Designing a minibinder against the glycerol uptake operon antiterminator regulatory protein

The site considered here, on the glycerol uptake operon antiterminator regulatory protein from Bacillales, poses a problem of mixed chemistry. Its helices and loops scatter nonpolar side chains among amides, histidines and acids, so a binder has to cover the oily patches without leaving polar groups buried and unpaired. Every structure and binding outcome below is computed, and none comes from an experiment.

Target sequence: MKKNLHLNDIVQSQVISAIDTKDKIPIAINSGCNVAFLLTGDILLLPSYIKQLHDAGIYVFVHMDFIEGLANDKSAIDYIVKEINPIGIISTKSFVIKLAKKQGLQTIQRLFLIDGNAVNKGIEVTQISKPNAIELLPGIIPKVIDQFTKKSELPIIAGGLIEHPEEIHTALEAGALAVSTGAQTLWNQGL

Starting binder sequence: MSLSAKEELRQFQIKTAKINIRFLKRQLTRMPKEVIYQNLKRLYNRYPDPEVRRMAIEVAKLL

Predicted starting complex, target first:
């Protein structure tokens, strides 16, 4: 498996900081998390947010769906590549994933799967978008995580509703590579 | 941080490391061997727990 950069190479901490407000950026910088999901901002603020995180040596995935003023088109991806230059992006939209992949960004397909009945549908989405990794929400349903990891070779990140330390272990034991959480108290567990 | 809290955190970290080593073992045919090795080396060096180190060595032997 030959690539310049690989999600499995990037993730050194089992916890990814999900930054949903600007006030959490300095907290994420001072944590042990080497990867951040940036879930907030707009086209004017995004350069400042990414600079702070990059200056701290943090790999950033920008969640395209949450950036105000950013369309879901090739021009938006061109802007992200040229002006922001994150390691990758996150989206719920398969066509955004495909566009970003064509531009050489790492891509995380976000999926909402609440039970095992949805797992096959989720697999089909990934066969269309062909992302580098998957974020499964909610991150607190280990049966769904386990079923998905048995049917997919893509790295799985468990996200959503993870608020307690034991929920990290549950997700990892179910087969997730890492967890993403906005609960900043979990960012300093030395993981 | 109290001594009890430090020990609880240490035990949490050790458990996380063991889970991560078991994950890496499941990835032997799906992930590049060099990536697995660097992750095992990191865990071995970071956690001076005898069982973590034994587990890391056992998985490294399978590479």
């Amino acid at each position: 498996m030959k690539k310049n950069l690989h999600l499995n190479d990037i993730v050194q901490s089992q916890v990814i900081s999900a930054i949903d407000t600007k006030d959490k950026i300095p907290i994420a910088i001072n944590s042990g998390c080497n990867v951040a999901f940036l879930l907030t901002g707009d086209i004017l603020l995004l350069p400042s947010y990414i600079k702070q995180l990059h200056d701290a040596g943090i790999y950033v995935f920008v969640h395209m769906d949450f950036i105000e003023g950013l369309a879901n088109d090739k021009s938006a991806i061109d802007y992200i590549v040229k002006e922001i230059n994150p390691i990758g992006i996150i989206s719920t939209k398969s066509f955004v994933i495909k566009l970003a992949k064509k531009q050489g960004l790492q891509t995380i397909q976000r999926l909402f799967l609440i039970d095992g009945n949805a797992v096959n549908k989720g697999i089909e989405v990934t066969q269309i978008s062909k992302p580098n990794a998957i974020e499964l929400l909610p991150g607190i349903i280990p049966k769904v995580i386990d079923q998905f990891t048995k049917k997919s070779e893509l790295p799985i990140i468990a996200g959503g509703l993870i608020e307690h330390p034991e929920e990290i272990h549950t997700a990892l034991e179910a087969g997730a590579l890492a967890v993403s959480t906005g609960a900043q108290t979990l960012w300093n567990q030395g993981l | 941080m109290s001594l009890s809290a430090k020990e609880e955190l240490r035990q949490f970290q050790i458990k996380t490391a063991k889970i991560n080593i078991r994950f890496l073992k499941r990835q032997l045919t799906r992930m590049p061997k060099e990536v697995i090795y660097q992750n095992l080396k990191r865990l071995y060096n970071r956690y001076p727990d005898p069982e973590v180190r034994r587990m890391a060595i056992e998985v490294a032997k399978l590479l």

The binder's first helix lays L9, F12, Q13, K15, T16, I19, N20 and F23 against the target, and its loops and second helix add further contacts. This design is the current lead at the outset. Each variant changes the current lead and is compared with it.

The first variant makes the change Q13->K, and predicted affinity falls. Binder Q13 hydrogen-bonds to the backbone of target Q189. Lysine replaces that neutral amide with a longer, charged side chain, but the variant has no reliable bound structure to show what it does there. The change is dropped.

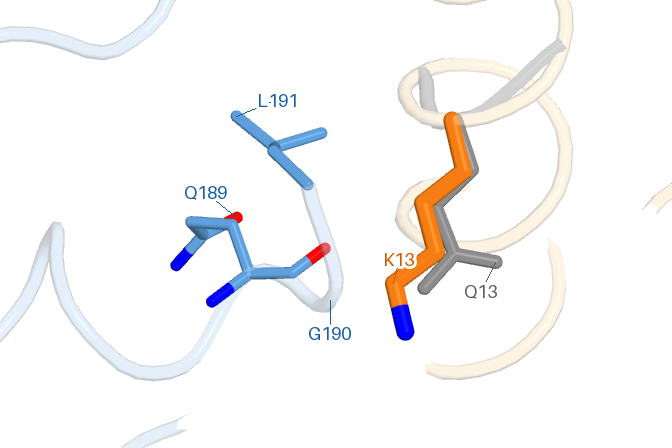
Q13->K overlaid on the earlier pose near target Q189, G190 and L191, with the old side chain gray, the new one orange and target residues blue. Throughout, dashed lines are the polar contacts of just the one model drawn; a bond that most other predictions lack is treated as absent in the text.

Combining F12->L with Q13->E also lowers predicted affinity. Binder F12 rests against target P165, H169 and L191. Leucine offers less surface than the ring, and glutamate cannot donate a hydrogen bond as glutamine can. Either could matter, but the variant cannot be placed with confidence.

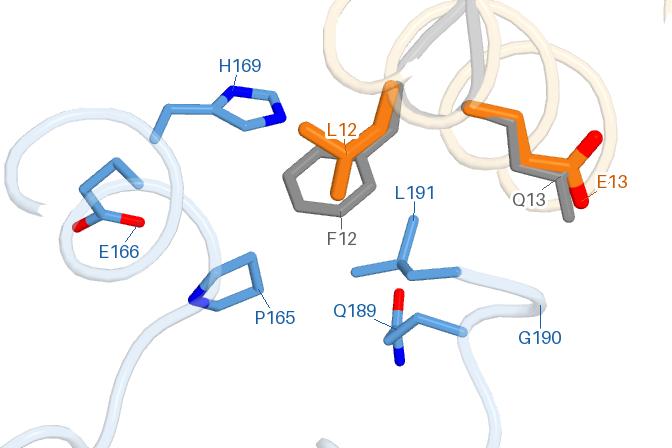
F12->L and Q13->E overlaid on the earlier pose near target P165, H169, Q189 and L191.

With K15->P and R42->H, predicted affinity falls. Binder K15 lies against target H169, and R42, in the second helix, against target Q12. Proline may disrupt the first helix, and histidine has less reach than arginine, though no dependable pose confirms either idea.

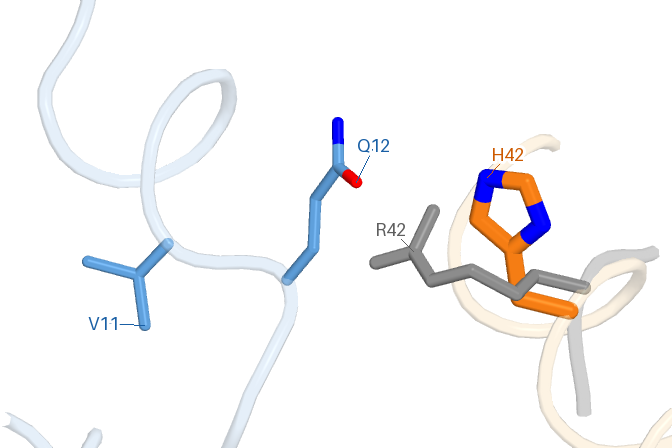
R42->H overlaid on the earlier pose beside target V11 and Q12.

The next variant pairs L9->F with F12->L, and predicted affinity declines. This puts a ring where binder L9 meets target Q189 and removes the ring beside target P165 and H169. The new contacts are uncertain. F12->L is now common to two setbacks, which makes it suspect without isolating it.

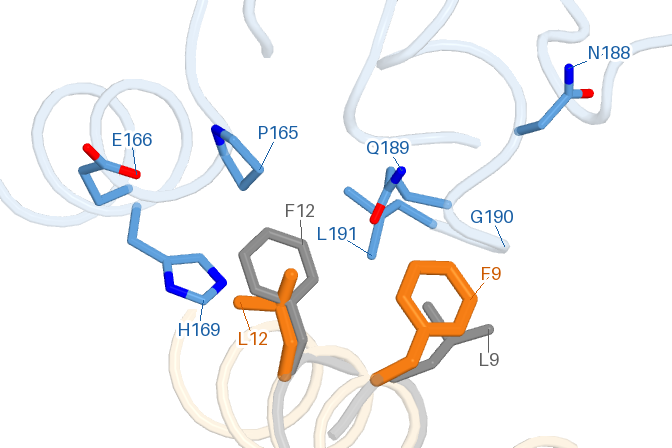
L9->F and F12->L overlaid on the earlier pose near target P165, H169, N188 and Q189.

F12->G together with N39->S brings predicted affinity down and leaves the binding geometry unresolved. Glycine gives up all the packing of binder F12 and tends to loosen a helix. Binder N39, in the second helix, only grazes target N8 and V11, so the glycine seems the likelier cause.

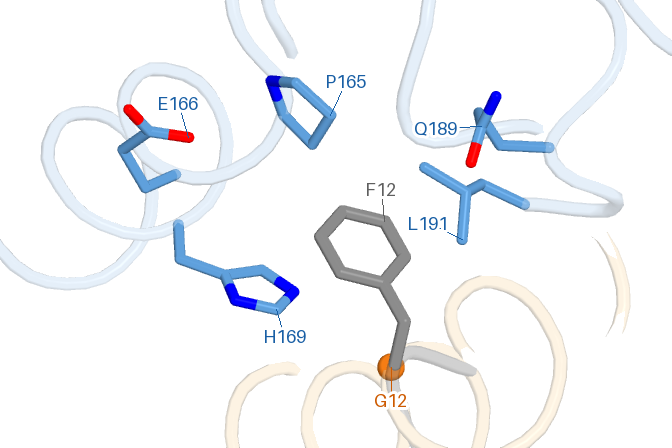
F12->G overlaid on the earlier pose near target P165, H169 and L191.

When M31->Y accompanies R42->N, predicted affinity falls. Binder M31 reaches from a loop to target N8, where a rigid ring may fit less easily, and asparagine may be too short to replace arginine against target Q12. No trustworthy pose separates these possibilities. The starting design is still the current lead.

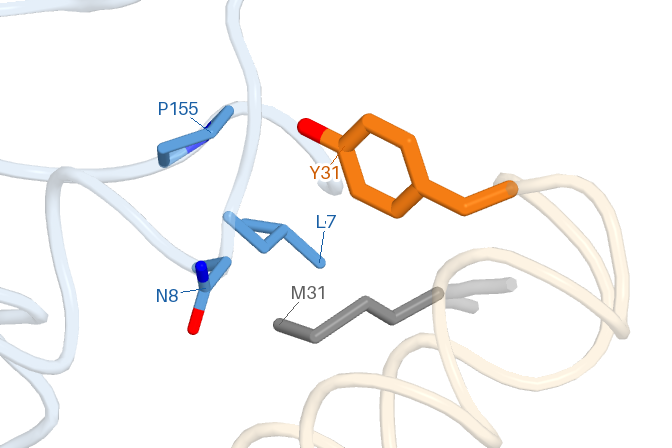
M31->Y beside target L7, N8 and P155.

The single change F23->Y raises predicted affinity sharply. Binder F23 touches target L177, whereas the tyrosine lies along target G175, A176 and L177. It keeps the aromatic ring and adds a polar tip, which plausibly suits a loop with accessible backbone, although no hydrogen bond from that tip is seen. Elsewhere, binder M31 gains contact with target H6 and binder N39 hydrogen-bonds to target D9, while binder R30 loses its bond to the backbone of target S152. The benefit may therefore involve a resettling of the whole interface. This variant becomes the current lead.

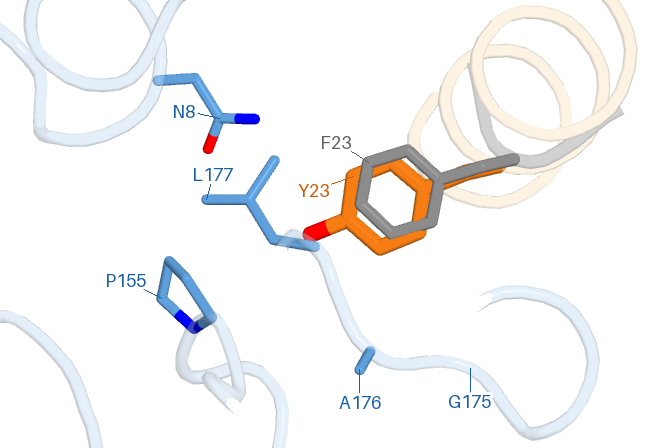
F23->Y beside target G175, A176 and L177.

With N39->H, predicted affinity falls steeply. Binder N39 hydrogen-bonds to target D9, but the histidine bonds to the backbone of target N8 instead. Binder V35 gains contact with target N8, and binder M31 loses target H6. One hydrogen bond is evidently no substitute for another, and the compact amide probably fits the acid better than a bulkier ring does. N39 stays.

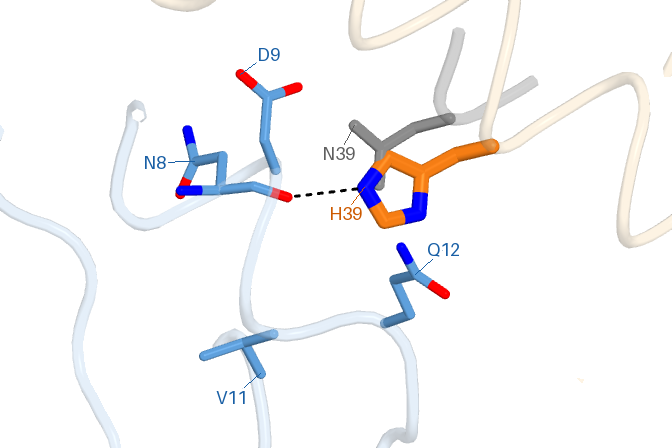
N39->H beside target N8, D9, V11 and Q12.

F12->I, made alone, causes a large fall in predicted affinity. In the current lead, binder F12 spans target P165, I168, H169, Q189 and L191. Isoleucine is also hydrophobic, but it branches next to the backbone and lacks a flat face. The variant has no reliable pose, so a mismatch of shape is only an inference. F12 is kept.

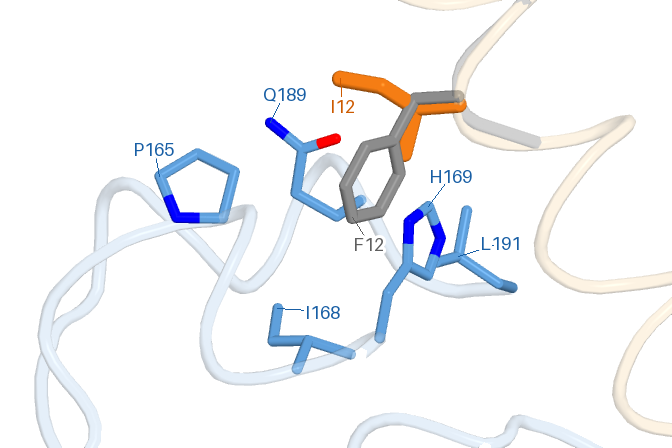
F12->I overlaid on the earlier pose near target P165, I168, H169, Q189 and L191.

The next variant combines Q13->K with M31->L, and predicted affinity rises. Binder Q13 at this stage rests on target L191. The lysine instead lies along target Q189 and G190 and hydrogen-bonds to the backbone of target N188 and G190, a natural role for an amino group near carbonyl oxygens. Binder L31 keeps the methionine's contact with target N8 but not with H6. Since Q13->K alone lowers predicted affinity in the starting design, either its value depends on its surroundings, which now include Y23, or the leucine supplies the gain. Both changes are carried forward.

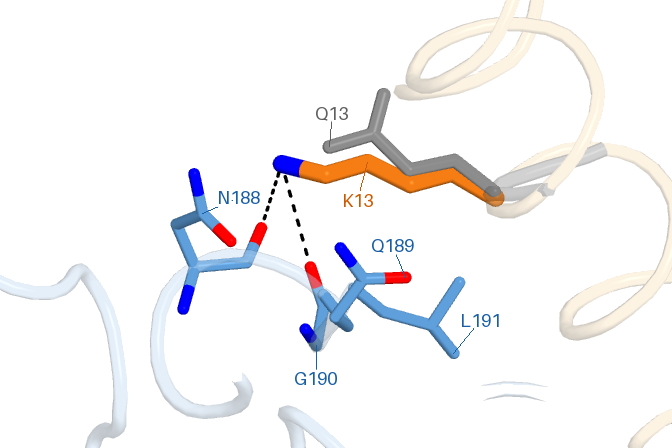
Q13->K beside target N188, Q189, G190 and L191.

Adding R46->K and Y47->I lifts predicted affinity. Binder R46, at the end of the second helix, only brushes target L191, whereas the lysine rests against it and hydrogen-bonds to its backbone. In the adjoining binder loop, isoleucine preserves the tyrosine's contact with that leucine. Binder K13 loses its contact with target Q189, and binder R30 a bond to the backbone of target T149. The closer hold on L191 may outweigh these losses, though neither change is tested alone. Both join the current lead.

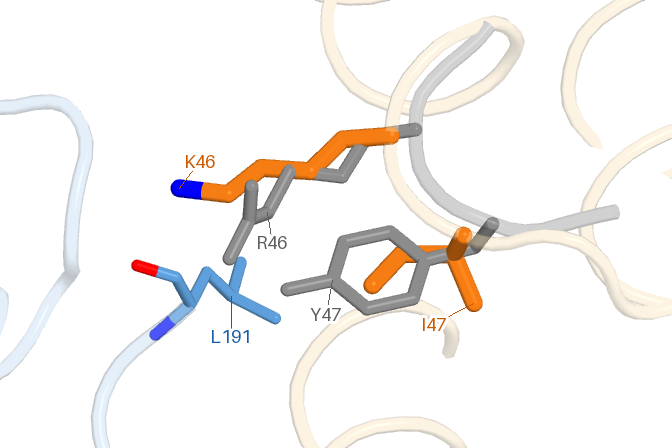
R46->K and Y47->I beside target L191.

N20->L with V35->Y sends predicted affinity far down. Binder N20 sits against target Q14, and V35, in the second helix, against target H6. Leucine removes a polar partner for the glutamine, and tyrosine may crowd the histidine, but the variant finds no convincing placement and is set aside.

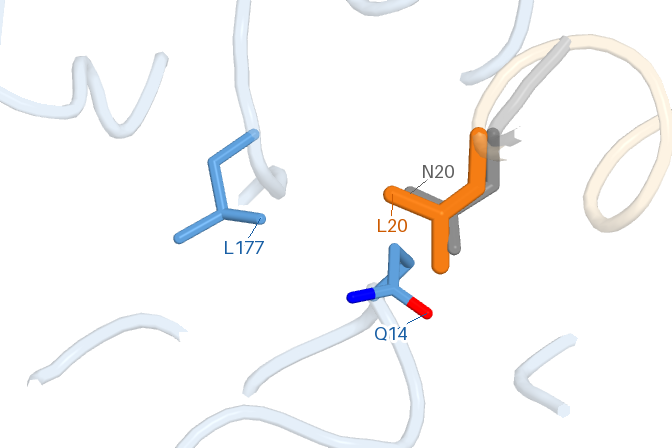
N20->L overlaid on the earlier pose near target Q14 and L177.

After F12->N, predicted affinity is essentially unchanged. The asparagine gives up the ring's packing on target P165 and I168, keeps both the contact and the backbone hydrogen bond with target H169, and forms a hydrogen bond to target Q189. Binder K13 trades its bond to target G190 for contact with Q189, and binder L43 meets target L191. These gains seem to offset the lost packing, so an aromatic ring is not essential here. With no advantage to the change, the current lead keeps F12.

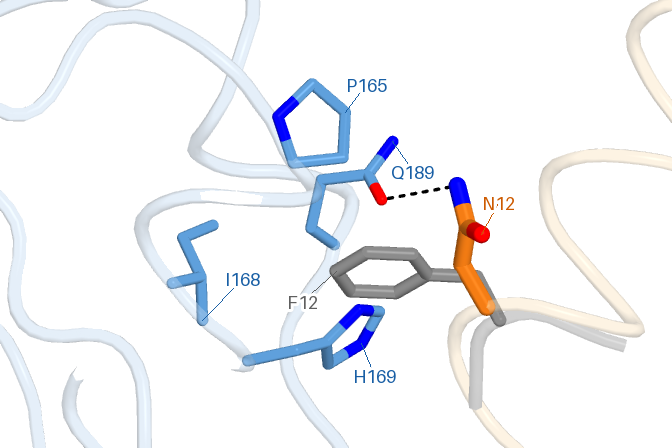
F12->N beside target P165, I168, H169 and Q189.

Pairing K15->N with Y23->H lowers predicted affinity. The shorter binder N15 hardly reaches target H169, and binder H23 keeps the contact with target G175 but loses L177. Binder N20 switches from packing against target Q14 to hydrogen-bonding with it. Both replacements cover less of the target, which may explain the fall, and neither is kept.

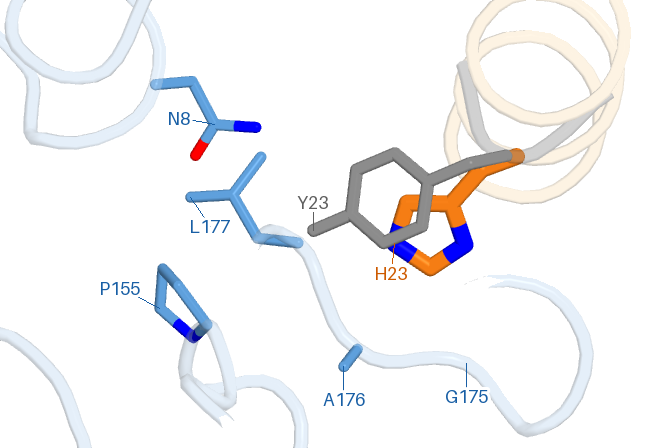
Y23->H beside target G175, A176 and L177.

With F12->V and N39->Y, predicted affinity drops a long way, and no dependable complex emerges. Valine puts a small branched side chain where the binder's ring covers target P165 and I168, and tyrosine displaces the amide that bonds to target D9. Each resembles an earlier costly single change, so either could be responsible.

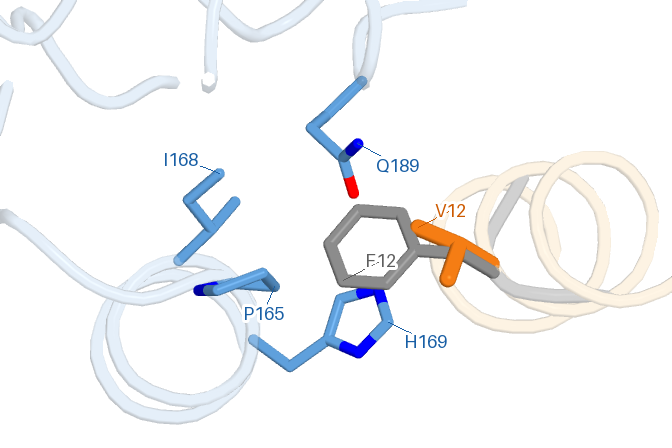
F12->V overlaid on the earlier pose near target P165, I168, H169 and Q189.

K13->T combined with Y23->L makes predicted affinity fall sharply. Threonine is probably too short to reproduce the bond from binder K13 to the backbone of target G190, and leucine lacks the broad ring that binder Y23 lays on target G175 and L177. The pose is too uncertain to apportion the loss, and the current lead stands.

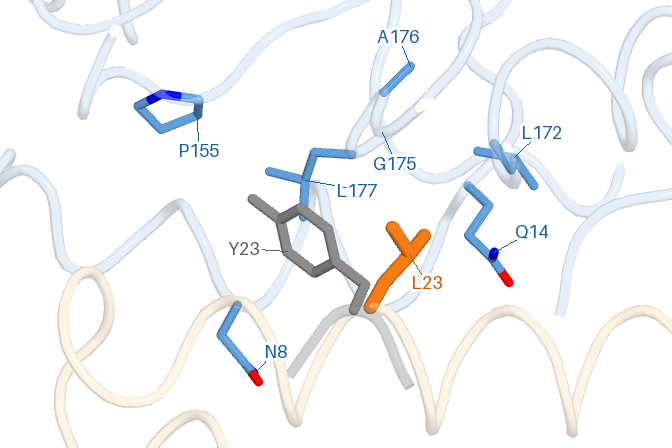
Y23->L beside target L172, G175, A176 and L177.

The best design overall carries Q13->K, F23->Y, M31->L, R46->K and Y47->I. Its predicted affinity is far above that of the start, and its interface is modelled with confidence.

Final binder sequence: MSLSAKEELRQFKIKTAKINIRYLKRQLTRLPKEVIYQNLKRLYNKIPDPEVRRMAIEVAKLL

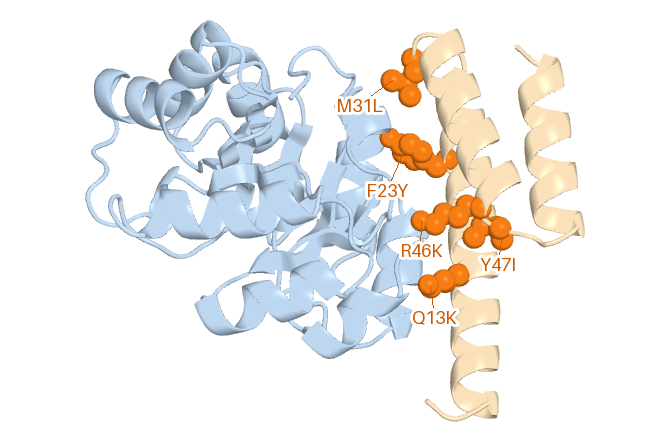
The whole final complex, with the target pale blue, the binder pale orange and side chains that differ from the start as orange spheres.

The predictions favor a binder whose first helix gathers F12, K15, T16 and I19 around target H169 and sets a tyrosine at position 23 against the target loop from G175 to L177. That tyrosine is the clearest single gain. Binder position 12 accepts either phenylalanine for broad packing or, in the one setting tried, asparagine for hydrogen bonding, and position 39 does best with a small amide facing target D9. Near target G190 and L191, the favored binder has lysines at 13 and 46 to reach the backbone and isoleucine at 47, while its L31 covers target H6 and N8. These four residues are supported only as paired changes.

The predictions argue most directly against isoleucine at binder position 12 and histidine at 39. With less certainty, because the changes come in pairs, they also discourage leucine, valine or glycine at 12, proline within the first helix, smaller side chains at 15, 23 and 42, and the combination of leucine at 20 with tyrosine at 35.